Editing a minibinder against the ClpP protease subunit

A tryptophan stands out on the helical surface of this target, offering a broad aromatic face among aliphatic, polar and charged neighbours. The target is the ATP-dependent Clp protease proteolytic subunit from Actinomycetes, and the binder is a 63-residue minibinder. Every structure here is predicted, and every change in binding is a model's assessment of that structure, with nothing measured.

Target sequence: MSGKASLYSQALHKLMSDMLEDRTIVISGELDRSVSTVVVSQLLLLNATDPHAAIRLYIDSAAGSLPSGFAICDTIDWITPEVSTWAIGAVGSVATLVLCSGAAGKRYALPGTDIVLRHPARDEGAEPITPPAATYHRWIGEMTHLLAERTGKHPNTISSDLRSRHHLAPTDSVAYGLVDHVATRGKFAPQGN

Starting binder: MSEEKEEKIRKAAKKAVEELREYRRKYGSVKDIWKDAYKLLANIGYEDDPEGRKRALEEVKKY

The predicted pose of the binder on its target:
Amino acid sequence: MSGKASLYSQALHKLMSDMLEDRTIVISGELDRSVSTVVVSQLLLLNATDPHAAIRLYIDSAAGSLPSGFAICDTIDWITPEVSTWAIGAVGSVATLVLCSGAAGKRYALPGTDIVLRHPARDEGAEPITPPAATYHRWIGEMTHLLAERTGKHPNTISSDLRSRHHLAPTDSVAYGLVDHVATRGKFAPQGN
Amino acid sequence: MSEEKEEKIRKAAKKAVEELREYRRKYGSVKDIWKDAYKLLANIGYEDDPEGRKRALEEVKKY
Repeated sequence: MSGKASLYSQALHKLMSDMLEDRTIVISGELDRSVSTVVVSQLLLLNATDPHAAIRLYIDSAAGSLPSGFAICDTIDWITPEVSTWAIGAVGSVATLVLCSGAAGKRYALPGTDIVLRHPARDEGAEPITPPAATYHRWIGEMTHLLAERTGKHPNTISSDLRSRHHLAPTDSVAYGLVDHVATRGKFAPQGN
Repeated sequence: MSEEKEEKIRKAAKKAVEELREYRRKYGSVKDIWKDAYKLLANIGYEDDPEGRKRALEEVKKY
């Protein structure tokens, strides 16, 4: 009762926020099952509200689980509206996959964002249990494949950079193909929504 | 104002749940998260319709 009501109340608060009325979603902190459930719900709600108006997804997340990242990426691919992605603060682990899954030409990094390509640890963001090793290995392979597809990099380059915990300044992230633009100082998204 | 906003959210949540019937999951690993999202939306969209909510939740389970 109380646990269910607490999740329901938290989700309802997010769904009623002024930011969501502006079709803006913010991911802040570790991408776990609870956070990803809310983000998926927000995307599905906005799609149902208006399937033709763009969505903005701000990402400030340096950790999370592979299922959480995959669920968000699947939802972005499934819904009709274009989703622009905006890296702020720190973006790493599975959040880099979400970042590069934004609409082509509409993936952004703000100046000063710290972006790190790395594997999530096997137990990172896992709830309620850590995946078996074989399952985790398959998911790492899928993450590698998707990153390669969405950046244009060879899978071997992606693999190597994930293992080495490769840091990217915002301009480097454009050259890498992870995002399309470094956002300017302007308060609004001048090129896309 | 708040009441009008809540009604818009309920209508959108109900619509999102109704669209579930056409969805095909791309990755099996995300099944639980999608189910949780649709259960949340069903609870919101059918808040005033317990029988409709029960049927919506049963559809999510078949998924």

At the start, the binder's first helix sets I9, A12 and A16 against target M16, L45 and L44, respectively, while K15 hydrogen bonds to the backbone of target A48. Binder Y23, in the following loop, and W34, in the second helix, both lean on target W78. The second helix also covers target T37, V40 and S41. Each mutant is made from the working design, meaning the best so far, and compared with it. Edits always refer to the binder.

With D36Y/A37N, in the second helix, computed binding goes down sharply. Binder D36 originally forms a salt bridge with target R33 and rests against T37, while binder A37 fits against target V40 and S41. The mutant has no reliable predicted placement. Losing the charge pair or crowding the alanine's space could each be responsible, and neither edit is kept.

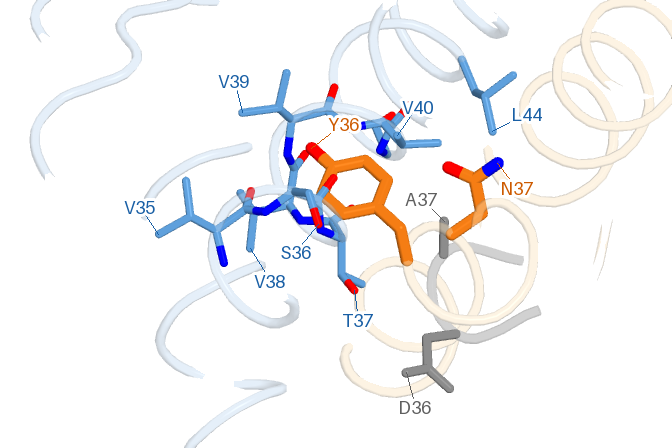
D36Y and A37N near target T37, V40 and S41, with old side chains in gray, new ones in orange and target residues in blue. Here and below, any dashes link polar atoms that lie close in one sampled model; the text counts only contacts that most of the models share.

K26H/A37L also brings a large fall in computed binding. Binder K26, in the loop, has no lasting target contact to lose, whereas position 37 faces target V40 and S41. Leucine keeps that position hydrophobic but adds bulk, and the model cannot settle on a bound arrangement. Lack of room is a plausible cause, although the loop edit may contribute.

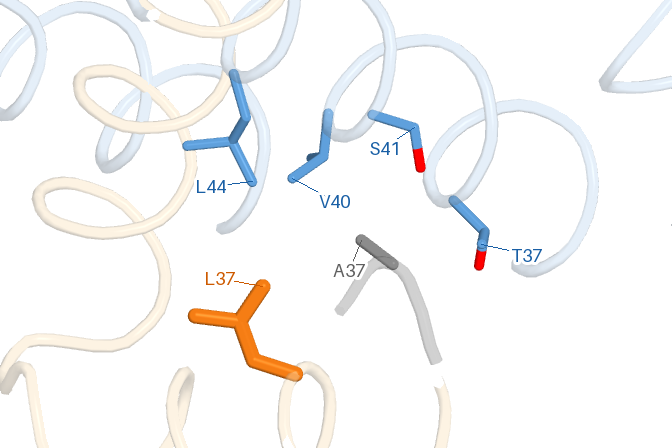
A37L beside target T37, V40, S41 and L44.

Computed binding drops steeply for A13F/K26T. Binder A13, in the first helix, only grazes target L45, and K26 has no regular partner. No trustworthy complex emerges, so there are no new contacts to read. A phenyl ring may be too large for the space around position 13, but it is not tested apart from the threonine.

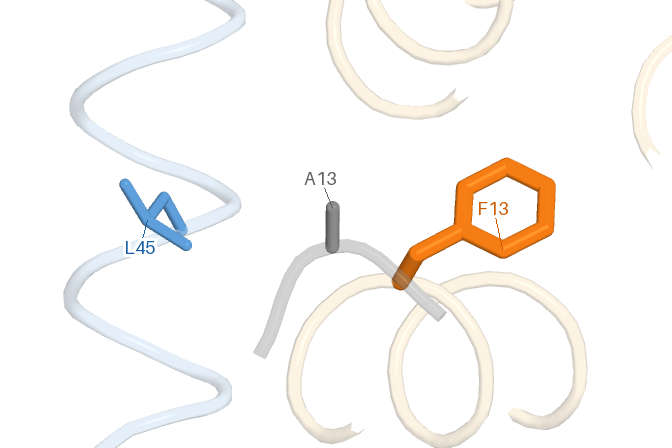
A13F next to target L45.

Y23L/Y27T/A37G sends computed binding down. Binder L23 still lies against target W78, T27 just reaches target W139, and S29 gains contact with target P67. Binder G37 merely brushes target T37 and S41, giving up the alanine's close fit against V40 and S41. Glycine removes a methyl group and tends to destabilize helices, which could explain part of the loss, as could the missing ring at position 23.

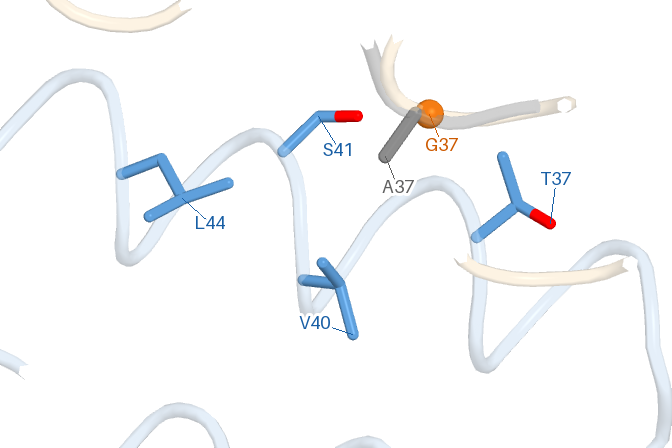
A37G with target T37, V40, S41 and L44.

For the loop pair Y23G/Y27A, computed binding goes down as well. Binder position 27 has no persistent contact as either tyrosine or alanine. At position 23, glycine retains only a trace of the tyrosine's contact with target W78, making that lost surface the likelier cause. The starting sequence remains the working design.

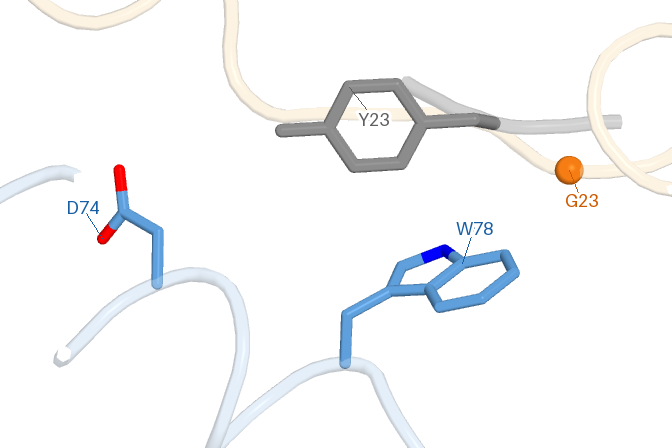
Y23G near target D74 and W78.

Y27E/E47D raises computed binding by a large margin. Where binder Y27 had no stable partner, E27 forms a salt bridge with target R138 and both hydrogen bonds to and rests against W139. Binder position 47, in a later loop, stays out of the interface. Nearby contacts adjust: binder Y23 trades target W78 for a hydrogen bond to D74, binder R21 meets target W78, and binder R25 meets target F70. A carboxylate suits an arginine and an indole NH, so the contacts point toward E27, although the two edits are not separated. Both enter the working design.

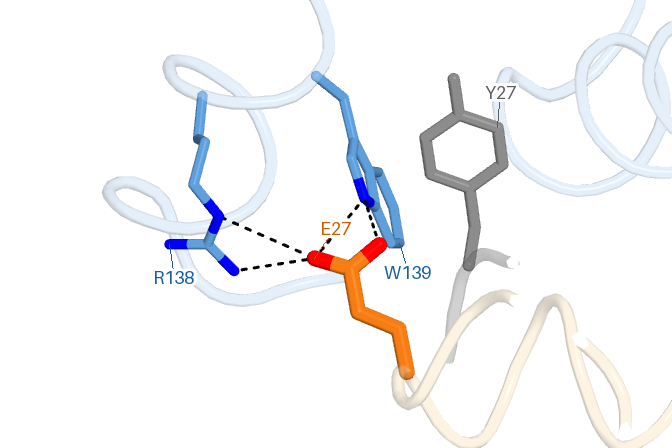
Y27E with target R138 and W139.

With W34I/D36E/Y46F, all in the second helix, computed binding goes up. Binder I34 gives up the tryptophan's contact with target W78, and E36 only skims target R33 and T37, without the earlier salt bridge. Position 46 has no consistent contact before or after. Binder I9 also loses target H13 and S17. In return, binder Y23 moves its hydrogen bond from target D74 to T75 and settles against T75 and W78. The edited residues' own contacts do not explain the gain; perhaps removing the bulky W34 lets Y23 seat better. All three edits are carried forward.

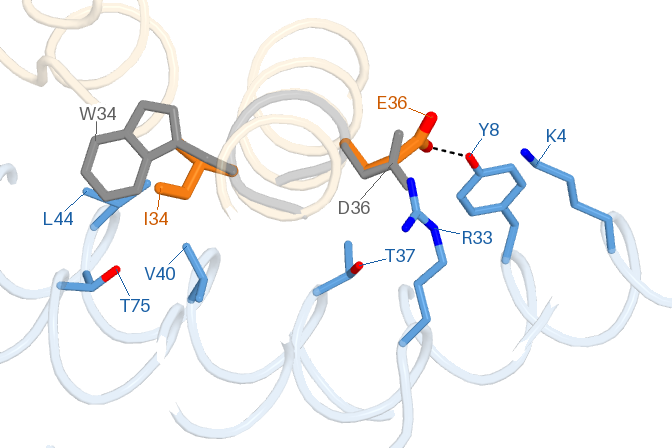
W34I and D36E, with target residues including R33, T37, V40 and T75.

E27Y/I34W/E36D restores three starting residues, and computed binding falls a long way. Binder W34 regains target W78 and hydrogen bonds to T75, and binder D36 recovers its salt bridge with target R33. However, Y27 loses the bridge to target R138, the binder shifts, and Y23 loses its hold on target T75. The loop's contacts appear to be worth more than those recovered on the helix. This mutant still carries F46 and D47, so those two are not enough to sustain the gains. The reversions are discarded.

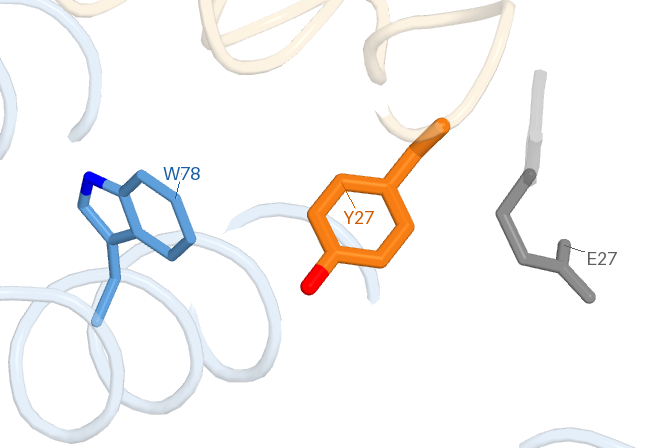
E27Y shown with target W78.

Computed binding goes far down with K15F/Y23W/I33N. Binder F15 still touches target A48 but cannot make the lysine's hydrogen bond to its backbone. Likewise, binder W23 covers target D74, T75 and W78 without the tyrosine's bond to T75. Binder N33 gains hydrogen bonds to target S36 and S68 and keeps A71, but loses the isoleucine's packing against S36 and P67. Elsewhere, some new contacts appear while the salt bridge from binder R25 to target D74 breaks. The new hydrogen bonds may not repay the cost of taking an amide out of water, though any of the three edits could drive the loss.

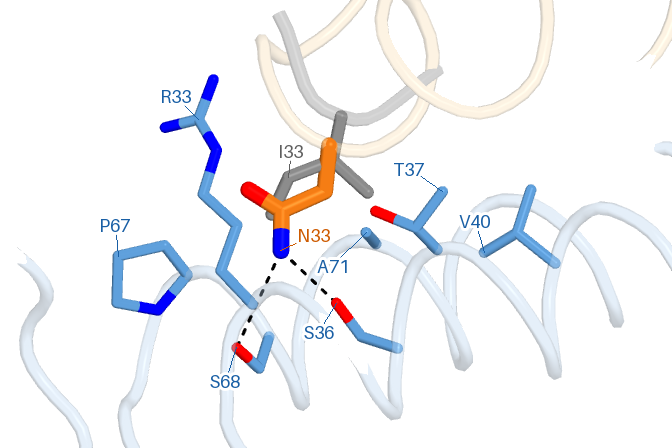
I33N among target S36, P67, S68 and A71.

R21L/N43E lowers computed binding greatly. Neither position, in the first and second helix respectively, holds a steady target contact in the working design or the mutant. Even so, the binder moves: I9 leaves target M16 for A48, A12 loses target L45, and K15 loses its backbone partner, while V17 finds target L44 and E19 hydrogen bonds to target W78. Direct contacts do not explain the move. Both edits make the binder more negative, which might act indirectly.

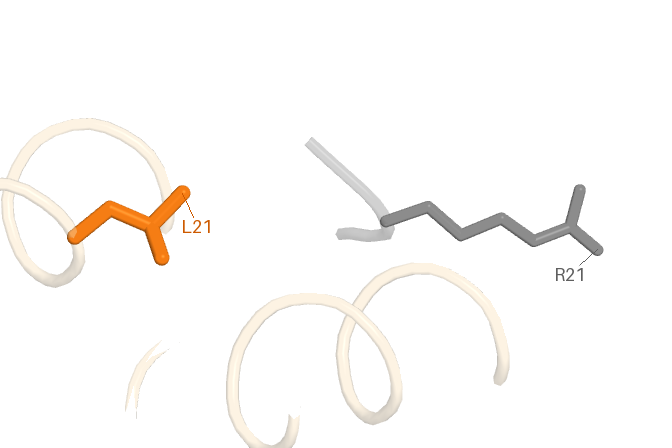
R21L on the binder, with no target residue near enough to be drawn.

A large decline in computed binding follows I33V/E36V. In the working design, binder I33 nestles among target S36, P67 and A71, and E36 makes only glancing contact with target R33 and T37. The mutant cannot be placed with confidence. Valine may underfill the space at position 33, and an added beta-branched residue at 36 may weaken the second helix.

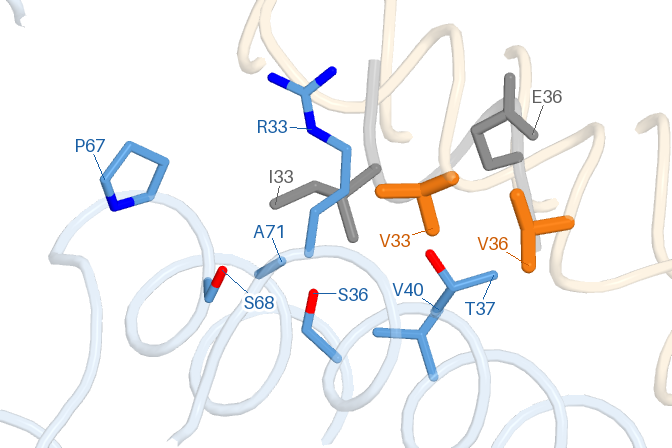
I33V and E36V near target R33, S36, T37, P67 and A71.

K15W/E19W/I44M takes computed binding down heavily. Both tryptophans, on the first helix, find surface to cover. Binder W15 leaves target A48 for L44, W78 and I79, and binder W19 spreads over target D74, T75 and W78, where the glutamate only grazed N47 and W78. The binder shifts, with Y23 losing target T75 and I9 losing target M16, and M44 lacks the isoleucine's contact with target L15. The new rings seem to compete for a patch that Y23 already occupies.

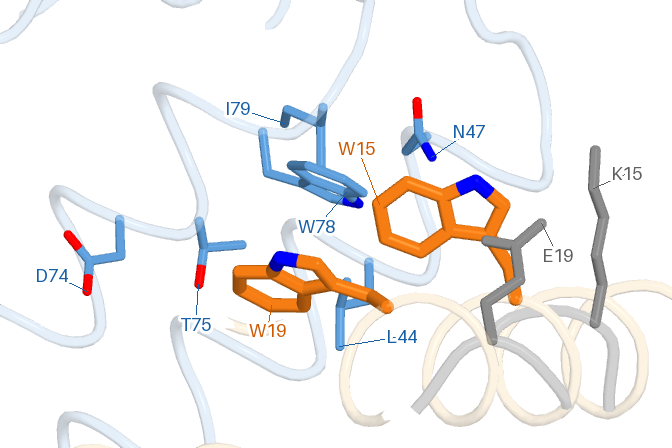
K15W and E19W with target L44, N47, D74, T75, W78 and I79.

For R24M/N43E, computed binding is much lower. Neither binder R24, in the loop, nor N43 has a dependable target contact beforehand, and the mutant yields no credible bound position, so contacts leave the result unexplained. Like R21L/N43E, it removes an arginine and adds a glutamate. Either the charge change or N43E itself could be at fault.

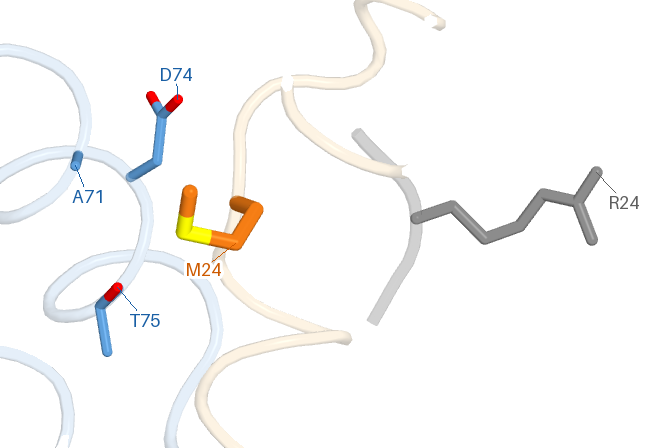
R24M near target A71, D74 and T75.

S29L/E36I/A37Q, along the second helix, drives computed binding far down. Binder S29 had been tucked against target P67 and W139, with E36 at the fringe of the interface. Binder A37 had been close enough to target V40 and S41 to make a backbone hydrogen bond with S41. The mutant's placement is uncertain. Glutamine joins asparagine and leucine in suggesting a size limit at position 37, though each comes with other edits.

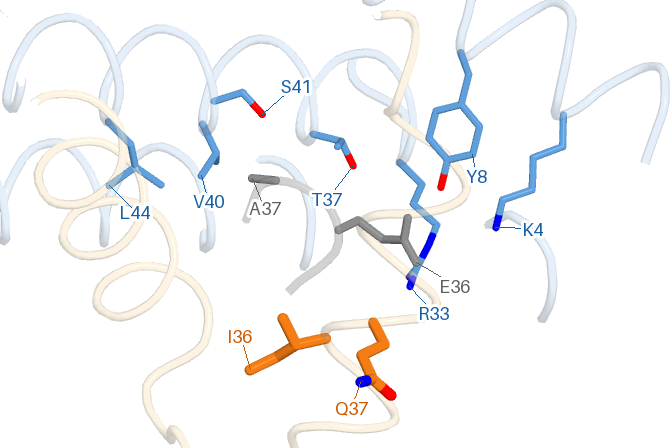
E36I and A37Q beside target R33, T37, V40 and S41.

With E22W/D32L/Y38Q, computed binding goes down substantially. Binder E22, in the first helix, had lightly touched target W78. In the second helix, D32 had lightly touched target R33, and Y38 had rested on target L44. None of the replacements keeps a stable contact. Binder A16 picks up target L44, but A37 loses its backbone hydrogen bond to target S41 and R25 loses its packing against target D74. Removing the Y38 ring may loosen the second helix's fit, although its share of the loss is unknown.

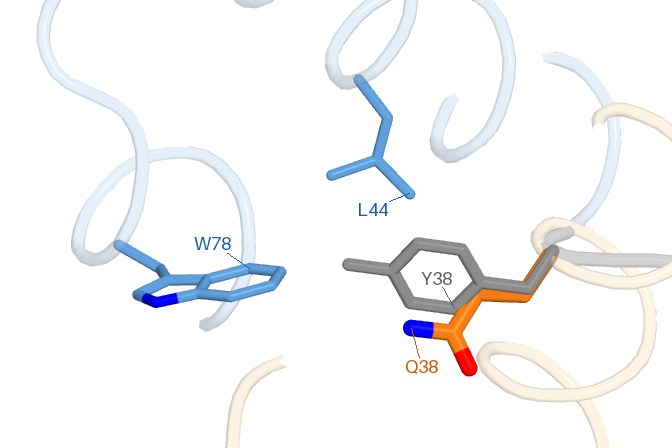
Y38Q with target L44 and W78.

The best design overall is the starting binder with Y27E/W34I/D36E/Y46F/E47D. Its computed binding is far above that of the start, and its interface is predicted with confidence.

Final binder: MSEEKEEKIRKAAKKAVEELREYRRKEGSVKDIIKEAYKLLANIGFDDDPEGRKRALEEVKKY

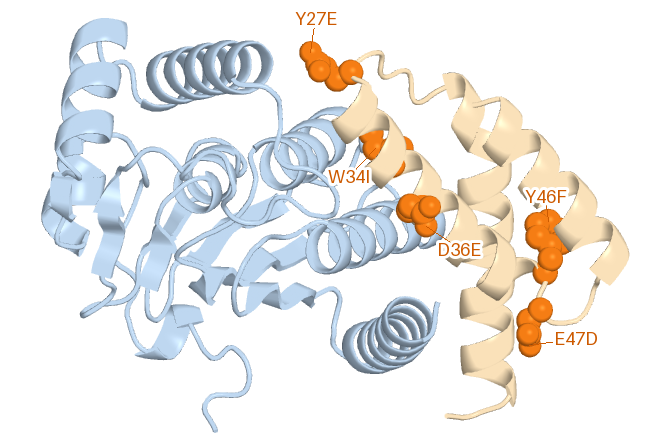
The whole final complex, with the target in pale blue, the binder in pale orange and side chains that differ from the start as orange spheres.

Against this target, the predictions favor a binder loop with well-matched polar groups: glutamate at 27 for target R138, arginine at 25 for target D74, and tyrosine at 23, which both lies against target W78 and hydrogen bonds to T75. Position 34 need not reach W78, and position 36 can do without a salt bridge to target R33.

On the second helix, they favor a close, mostly hydrophobic fit. Binder S29, V30 and I33 gather around target P67, alanine at 37 sits against target V40 and S41, Y38 and L41 cover target L44, and L40 and I44 cover target L15. On the first helix, binder I9 and A12 supply nonpolar contact with target M16 and L45, and lysine at 15 donates a hydrogen bond to the backbone of target A48.

The predictions disfavor mutants that replace A37 with something larger or with glycine, shorten I33 or make it polar, add bulky aromatics to the first helix, or pair N43E with the loss of an arginine. Because every mutant combines edits, these preferences for individual positions remain inferences.